Scientist: The surface in question belongs to a HicB family protein from Streptosporangiaceae, possibly a single domain of it. A nanobody covers one face of a helix and the neighbouring loop and strand.

The target sequence is MNKTIKYVVTFENGRWVSRCPTGEVEGVGVAASLSQLERDLAEIHAWAWPESTPGVEFTFDLPEEVAGVVAEYSREKELAETHTKRAAELAVRAAKMLTSHWSEPDTARVMGLSKQRVHQLKVSA

The starting nanobody is EVQLVESGGGLVQPGGSLRLSCAASGYVDSIKTMGWYRQAPGKGREFVAAILVNGLAAYADSVKGRFTISRDNSKNTVYLQMNSLRAEDTAVYYCAASPRDDLNYLYWGQGTQVTVSS

Modelled complex:
Amino acid sequence: MNKTIKYVVTFENGRWVSRCPTGEVEGVGVAASLSQLERDLAEIHAWAWPESTPGVEFTFDLPEEVAGVVAEYSREKELAETHTKRAAELAVRAAKMLTSHWSEPDTARVMGLSKQRVHQLKVSA
Amino acid sequence: EVQLVESGGGLVQPGGSLRLSCAASGYVDSIKTMGWYRQAPGKGREFVAAILVNGLAAYADSVKGRFTISRDNSKNTVYLQMNSLRAEDTAVYYCAASPRDDLNYLYWGQGTQVTVSS
């Protein structure tokens, strides 16, 4: 049994519309909100697969006029998250290295952080 | 406080068709999902098909492509069109319904017998 069932979701005439391309659920879901759409799909999943109910996964098929902007935003968001994760890892390494030579206040000044934040990074695993 | 009454069962030859109906009465505004289960002699109750008020539907793999569930919300009635019937479809078919706000409780009908025999 799959852990999730995938749905292609569009926004049509002021409502969200789901289609199941793999055919586990037939028909077109229609709801005013994505939350309601997800609840409707989860209910039919619970009826059909009560022993191991799959989750609901949306893939959005957006209008052409916005699809490019959303794709670009999503790509830039992923890059920002990657850089944030790398910076967090380096902050831990830097705080531990610098506090072996300097005080926590001096380290904070060098790193552009609060003294409290430097301490948190120094003692983290 | 919801009553479900099935009809349309009977005896049919392999390859034949039957149409089951289930009419809900009572507190019907509370119903979101209706569907069908079946139970063959000596076996557990088995999911057949379900349909939400908005038309989303799911089927057991054993009946997909042969059975079609539909509903008429104005009559609070669910239907099961059964085509290409096989001996293995022989069972008591039960209508079931769930309320909009309580997925832990199902209303059940009394069942209708479907027998597929040559």
């Amino acid at each position: 049994m799959n852990k999730t069932i995938k749905y292609v979701v569009t926004f049509e005439n002021g409502r969200w519309v789901s289609r199941c391309p793999t055919g586990e659920v037939e028909g077109v879901g229609v709801a005013a909100s994505l939350s309601q759409l997800e609840r409707d799909l989860a209910e039919i999943h619970a009826w059909a697969w009560p022993e191991s109910t799959p989750g609901v996964e949306f893939t959005f098929d957006l209008p052409e006029e916005v699809a490019g902007v959303v794709a670009e935003y999503s790509r830039e968001k992923e890059l920002a998250e990657t850089h944030t994760k790398r910076a967090a890892e380096l902050a831990v390494r830097a705080a531990k290295m610098l506090t072996s030579h300097w005080s926590e206040p001096d380290t904070a000044r060098v790193m552009g952080l609060s003294k409290q934040r430097v301490h948190q990074l120094k003692v983290s695993a | 406080e919801v009553q479900l009454v099935e009809s349309g069962g009977g005896l049919v030859q392999p390859g034949g068709s039957l149409r089951l109906s289930c009419a809900a009465s009572g507190y019907v505004d509370s119903i979101k999902t209706m569907g069908w289960y079946r139970q063959a002699p000596g076996k557990g109750r088995e999911f057949v098909a379900a349909i939400l008020v908005n038309g989303l539907a799911a089927y057991a793999d054993s009946v997909k492509g042969r059975f079609t569930i539909s509903r008429d919300n104005s009559k609070n009635t669910v239907y099961l069109q059964m085509n290409s019937l096989r001996a293995e479809d022989t069972a008591v078919y039960y209508c079931a319904a769930s309320p909009r706000d309580d997925l832990n409780y199902l209303y059940w009908g009394q069942g209708t017998q479907v027998t597929v025999s040559s």

Numbering runs sequentially along each chain, without an antibody scheme. How do they meet?

Colleague: The structures and binding effects are all model predictions, so experiments could tell a different story. The target's helix presents acidic Asp40 and Glu43 alongside hydrophobic Leu41, Ile44 and Trp47. The binder's CDR1 meets the acids, while framework and CDR3 residues surround Trp47. CDR2 reaches from the helix to the target's stretch from Val25 to Gly29. Each candidate is compared with the parent, the best design so far.

Scientist: What happens with A96G and L106R, both in CDR3?

Colleague: Predicted affinity increases, and this candidate becomes the parent. Ala96 rests against the target's Trp47, whereas glycine only grazes it, and Arg106 keeps the contact leucine has with that ring. The binder's Tyr37 gains a hydrogen bond to the Trp47 backbone, while its Ser98 loses one to the target's Glu43. Removing a methyl group may let the ring settle better, although the two replacements cannot be separated.

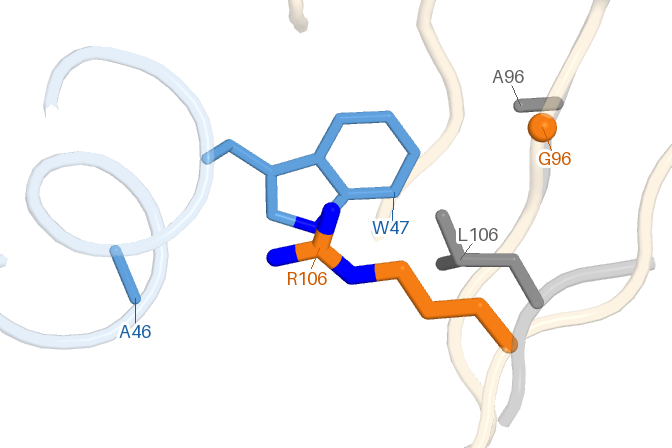
L106R and A96G near the target's Ala46 and Trp47, with old side chains gray, new ones orange and target residues blue. Dashes in these pictures mark polar contacts in a single prediction; some don't hold up in repeat predictions, and the text doesn't count them.

Scientist: And K32S in CDR1, A57S in CDR2 and L103V in CDR3?

Colleague: Together they are expected to enhance affinity, so all are carried forward. Ser32 trades lysine's salt bridges with the target's Asp40 and Glu43 for a hydrogen bond to Glu43. Val103 lies closer against that glutamate than leucine does, and the binder's Thr33 adds a backbone hydrogen bond to it. Ser57 preserves the backbone pairing with the target's Glu26. Close fit around Glu43 may matter more than opposite charge.

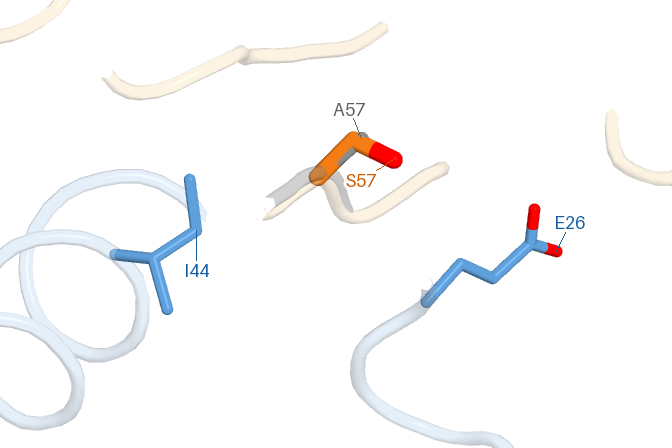
A57S with the target's Glu26 and Ile44.

Scientist: What about L52K and S57R in CDR2, with R106I?

Colleague: Predicted affinity is about the same, so the parent stays. Lys52 forms a salt bridge with the target's Glu43, Arg57 forms one with Glu26, and Ile106 still touches Trp47. However, the binder's Thr33 loses its hold on Glu43. That loss may offset the new charge pairs, which also tend to be worth little when exposed to water.

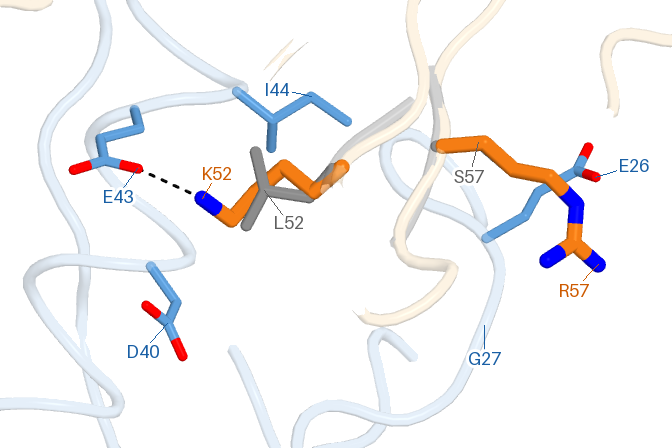
S57R and L52K with the target's Glu26, Gly27, Asp40, Glu43 and Ile44.

Scientist: How do I51K and N54K in CDR2 fare with S98L in CDR3?

Colleague: Predicted affinity decreases sharply, and they are dropped. Lys54 turns a hydrogen bond with the target's Asp40 into a salt bridge, but Lys51 loses isoleucine's light touch on Ile44. Leu98 lies against the target's Trp47 without the hydrogen bond that serine makes to it in the parent. That missing bond could be costly, as could a charge at position 51, which usually faces the nanobody's core.

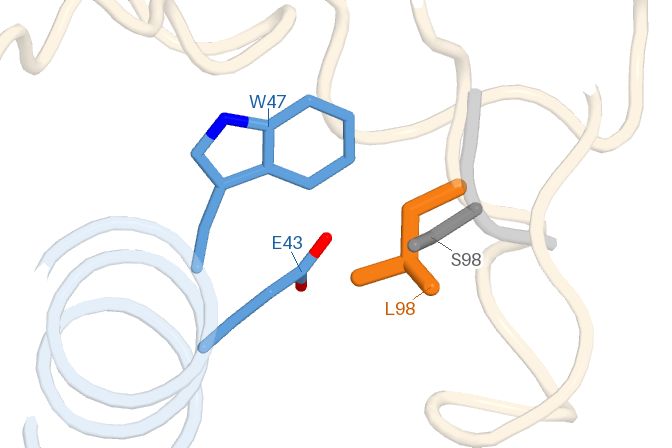
S98L with the target's Glu43 and Trp47.

Scientist: What do L52Y, L56F and S98T do?

Colleague: Predicted affinity is higher, making this the new parent. Tyr52 retains leucine's contacts with the target's Asp40, Glu43 and Ile44, and adds a hydrogen bond to Asp40. Phe56 covers the target's Val25, Gly27, Val28, Gly29 and Leu41 as leucine does, but also reaches Asp40 and Ile44. Thr98 keeps the hydrogen bond to Trp47 and leans on Glu43.

Nearby, the binder's Asn54 switches its hydrogen bond from Asp40 to the backbone of the target's Val30. Its Arg106 bonds to the target's Ala46 backbone, and its Trp108 joins the packing around Trp47. The larger side chains plausibly fill the interface better, though no single one can take the credit.

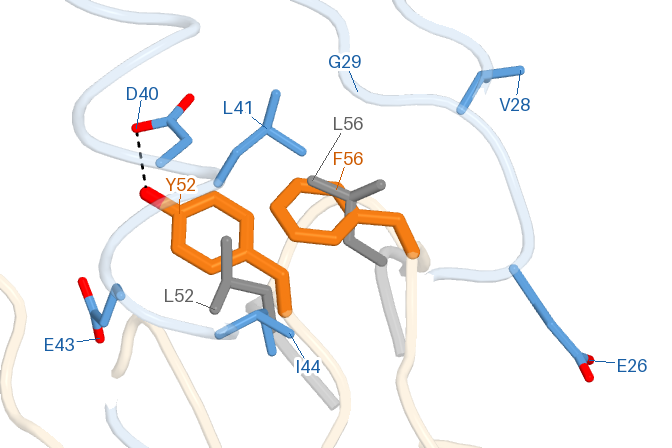
L56F and L52Y with the target's Glu26, Val28, Gly29, Asp40, Leu41, Glu43 and Ile44.

Scientist: Suppose CDR3 takes R100Y and V103P?

Colleague: Predicted affinity hardly moves, and the parent is retained. Arg100 has no lasting contact, and tyrosine merely brushes the target's Gln36. Pro103, like valine in this parent, only skims Glu43. Both positions seem peripheral.

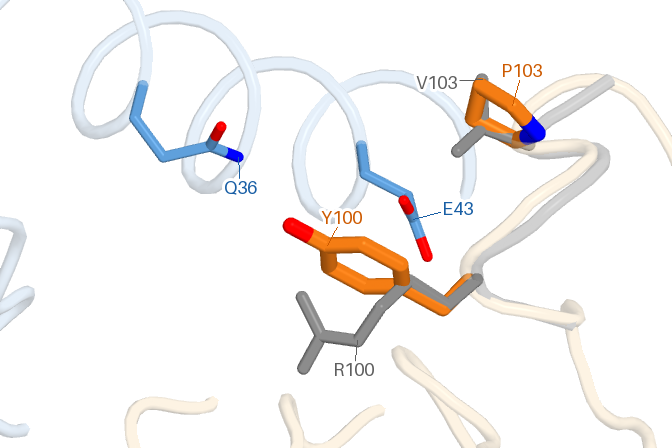
V103P and R100Y with the target's Gln36 and Glu43.

Scientist: And the binder's V28T and D29S in CDR1, with V53R in CDR2?

Colleague: No real change in affinity is expected, so none is kept. These positions make no persistent contact with the target before or after, which probably explains why altering their polarity and charge matters so little.

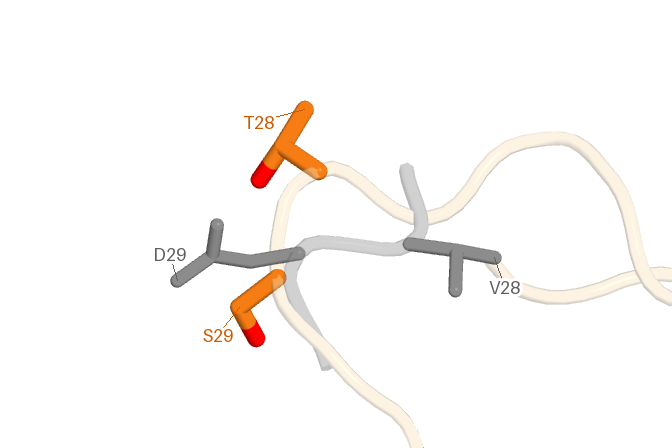
The binder's V28T and D29S, with no target residue near enough to be drawn.

Scientist: What if V53R comes with N54S and R100Y?

Colleague: Predicted affinity again stays level, and the parent stands. Arg53 finds no partner and Tyr100 grazes the target's Gln36. The shorter Ser54 gives up asparagine's hydrogen bond to the target's Val30 backbone and just brushes its Val28, suggesting that this bond contributes little.

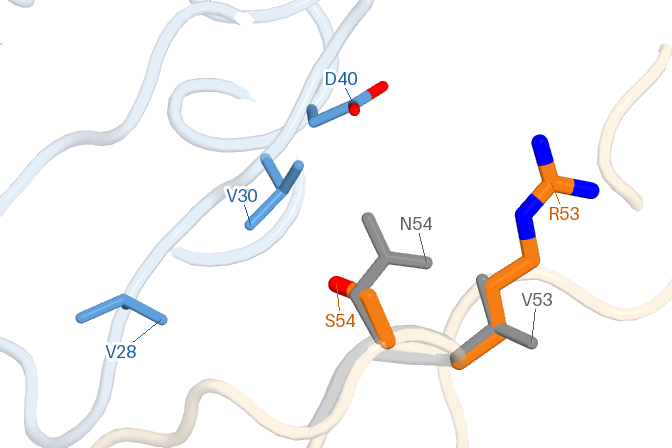
N54S and V53R with the target's Val28, Val30 and Asp40.

Scientist: How about T33S in CDR1, with F56L and R106K?

Colleague: This combination is expected to reduce affinity and is set aside. Ser33 keeps threonine's contacts and even adds a hydrogen bond to the target's Trp47. But Leu56 loses phenylalanine's reach to the target's Gly27, Asp40 and Ile44, and Lys106 lacks arginine's bond to the Ala46 backbone. Either loss could outweigh the gain.

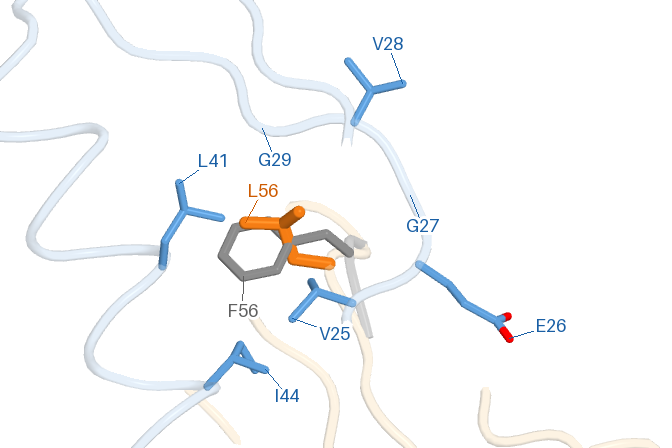
F56L with the target's Val25 through Gly29, Leu41 and Ile44.

Scientist: What comes of V28T on the binder, paired with Y105H in CDR3?

Colleague: Predicted affinity is essentially unchanged, as is the parent. Neither position engages the target with its old or new side chain, so even a CDR residue can be a bystander.

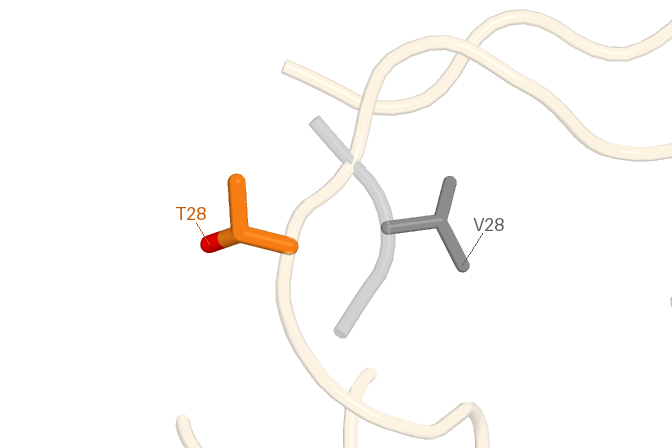
The binder's V28T, with no target residue within drawing range.

Scientist: And S30G in CDR1 with V103P?

Colleague: Affinity is expected to stay similar, so neither is adopted. The binder's position 30 remains out of contact, and Pro103 skims the target's Glu43 as valine does. The binder's Thr33 exchanges packing against Glu43 for a backbone hydrogen bond, and its Asn54 lets go of the target's Val30, with no evident net cost.

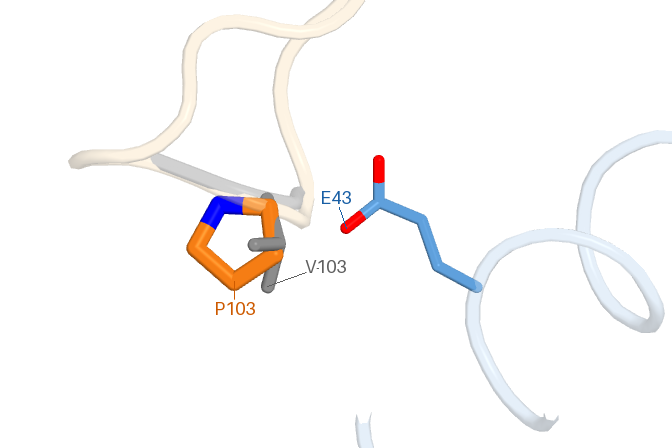
V103P with the target's Glu43.

Scientist: What is the effect of S32L, F56Y and G96R?

Colleague: Predicted affinity is far lower, and the candidate is discarded. Its placement on the target is too uncertain for new contacts to be described. From the parent's structure, one can infer that leucine cannot replace Ser32's hydrogen bond to the target's Glu43, that Tyr56 brings a hydroxyl to a largely nonpolar patch, and that Arg96 might crowd Trp47. Which matters most is unresolved.

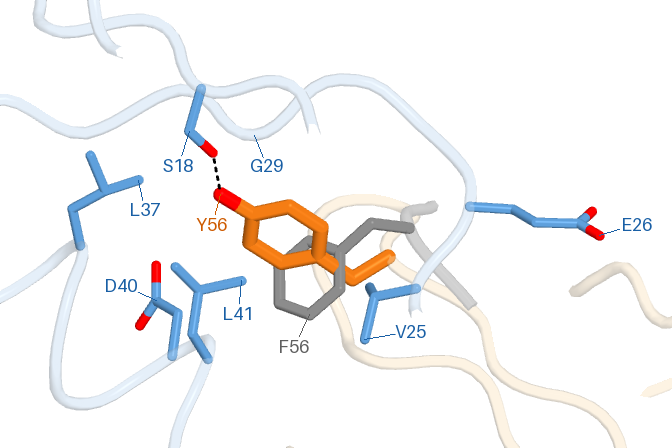
F56Y with the target's Ser18, Val25, Glu26, Gly29, Leu37, Asp40 and Leu41.

Scientist: And S32G, F56I and G96S at those same positions?

Colleague: They are expected to reduce affinity greatly, so the parent remains. Gly32 loses the hydrogen bond to the target's Glu43. Branched Ile56 holds the target's Val28, Leu41 and Ile44 but leaves Val25, Gly27, Gly29 and Asp40. Ser96 presses against Trp47, while the binder's Trp108 loses that ring and its Arg106 loses the bond to Ala46. Even a small side chain at 96 may disturb this cluster, though the other losses could contribute as much.

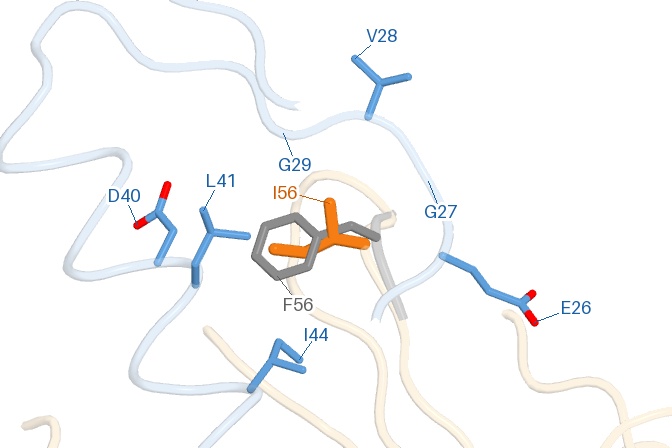
F56I with the target's Glu26 through Gly29, Asp40, Leu41 and Ile44.

Scientist: What about restoring two starting residues, Y52L and G96A, while adding N104D in CDR3?

Colleague: Predicted affinity decreases steeply, and nothing is carried forward. Leu52 lacks tyrosine's hydrogen bond to the target's Asp40 and its contact with Glu43. Ala96 sits against Trp47 again, and the binder's Ser57 loses its backbone pairing with the target's Glu26. Asp104, like asparagine, stays out of contact, although it adds negative charge against an acidic target. The result is consistent with a preference for Tyr52 and Gly96 without isolating either.

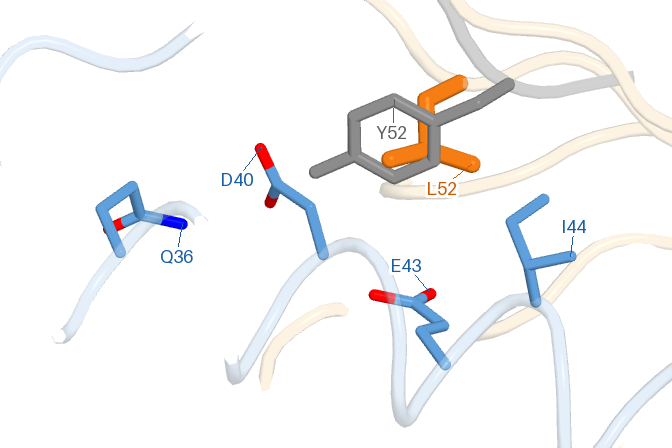
Y52L with the target's Gln36, Asp40, Glu43 and Ile44.

Scientist: How does S57R fare alongside A97Y in CDR3?

Colleague: Predicted affinity is lower, so the pair is not kept. Arg57 retains the backbone pairing with the target's Glu26 and adds a salt bridge, while Tyr97 touches Trp47 as lightly as alanine does. The binder's Tyr52 loses the target's Ile44, and its Asn54 loses Val30. Since S57R also appears in an earlier neutral candidate, the bulk of Tyr97 is a suspect, but the contacts do not settle it.

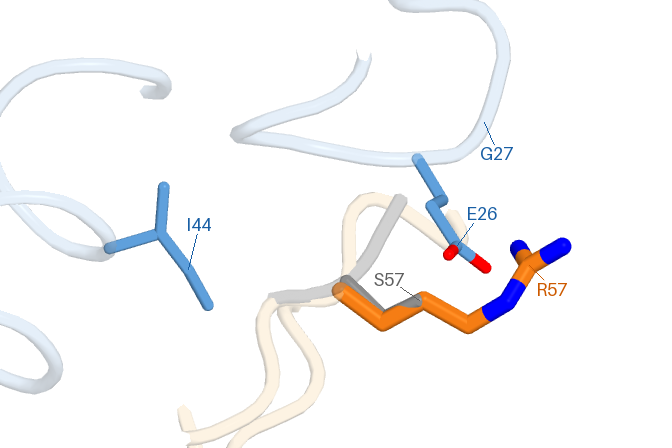
S57R with the target's Glu26, Gly27 and Ile44.

Scientist: What if R100Y, V103P and Y105H are combined?

Colleague: Predicted affinity holds about steady, leaving the parent in place. Tyr100 now forms a hydrogen bond with the target's Gln36, Pro103 grazes Glu43, and His105 stays clear. The binder's Thr33 loses some packing against Glu43. A hydrogen bond at the rim may gain little over one with water.

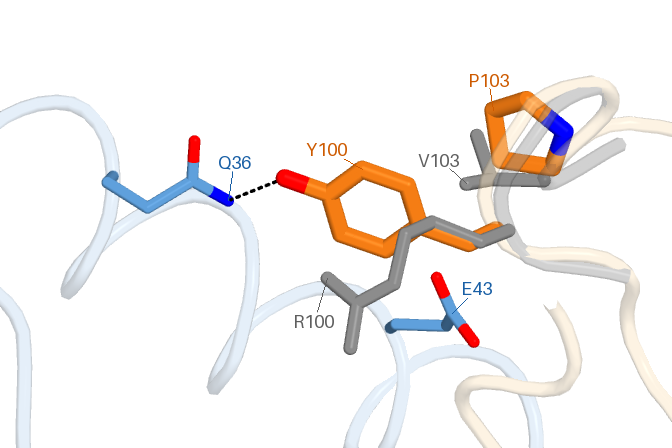
V103P and R100Y beside the target's Gln36 and Glu43.

Scientist: And F56L, S57G and T98N?

Colleague: Predicted affinity decreases, and the parent is kept. Leu56 misses the target's Val25, Asp40 and Ile44, while Gly57 still pairs with Glu26, a bond that needs no side chain. Asn98 makes its hydrogen bond to Glu43 instead of Trp47, and the binder's Arg106 and Trp108 lose their respective links to Ala46 and Trp47. Thinner coverage at both ends of the site is a likely explanation.

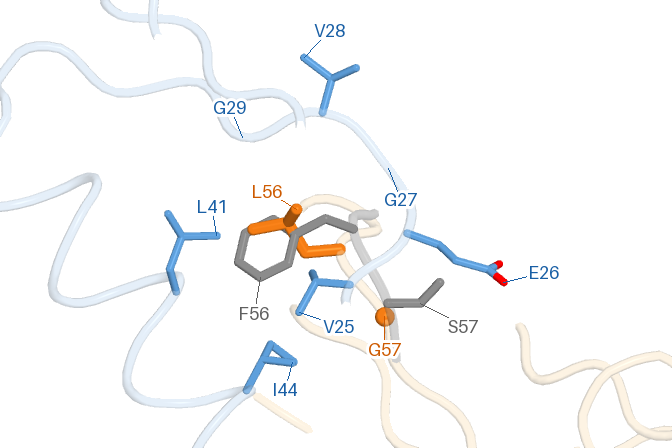
F56L and S57G with the target's Val25 through Gly29, Leu41 and Ile44.

Scientist: What happens with just N54S and R100Y?

Colleague: Predicted affinity is comparable to the parent's, so they are left out. Ser54 loses the bond to the target's Val30 and finds no substitute, and Tyr100 lightly touches Gln36. The outcome matches that of the version including V53R, suggesting that this replacement adds little.

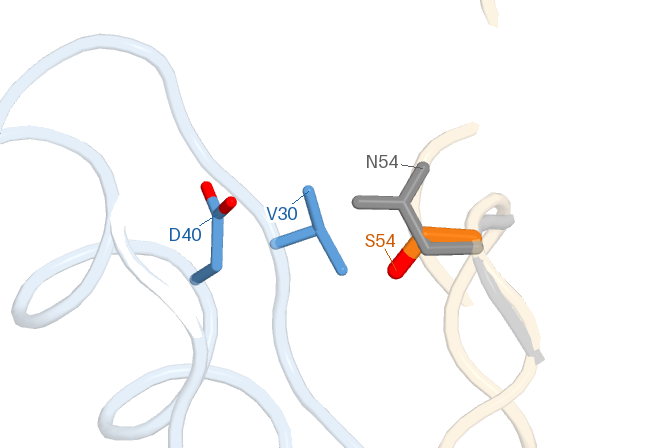
N54S with the target's Val30 and Asp40.

Scientist: Which design is best overall?

Colleague: The parent carrying K32S, L52Y, L56F, A57S, A96G, S98T, L103V and L106R. Its predicted affinity is far higher than that of the starting nanobody, and its interface is modelled with confidence.

Its sequence is EVQLVESGGGLVQPGGSLRLSCAASGYVDSISTMGWYRQAPGKGREFVAAIYVNGFSAYADSVKGRFTISRDNSKNTVYLQMNSLRAEDTAVYYCGATPRDDVNYRYWGQGTQVTVSS

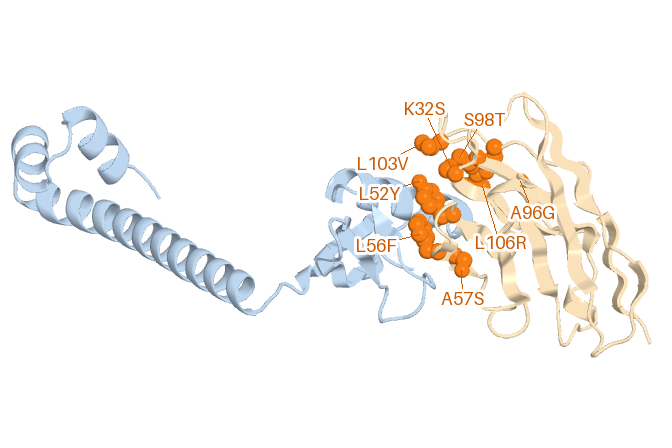
The whole final complex, with the target pale blue, the binder pale orange and side chains that differ from the start as orange spheres.

Scientist: So what does this target want from a binder?

Colleague: The predictions favor a snug enclosure for the target's Trp47, built from the binder's Tyr37, Phe47, Ala50, Arg106 and Trp108. Glycine at 96 appears to leave room, and a small hydroxyl side chain at 98 supplies a hydrogen bond. In CDR2 they favor phenylalanine at 56, spanning the target's Val25 to Gly29 stretch and its Leu41 and Ile44, with the backbone at 57 paired to Glu26. For the target's acids, they favor neutral hydrogen bond donors: Tyr52 for Asp40, and Ser32 and Thr33 for Glu43.

Because the replacements come in groups, each preference is an inference. The predictions argue against adding a side chain at 96, exchanging Phe56 for an aliphatic residue, or giving up the hydroxyl at 98. Candidates with added salt bridges show no predicted gain, and neither do those that vary the binder's peripheral positions 28 to 30, 53, 100 and 105.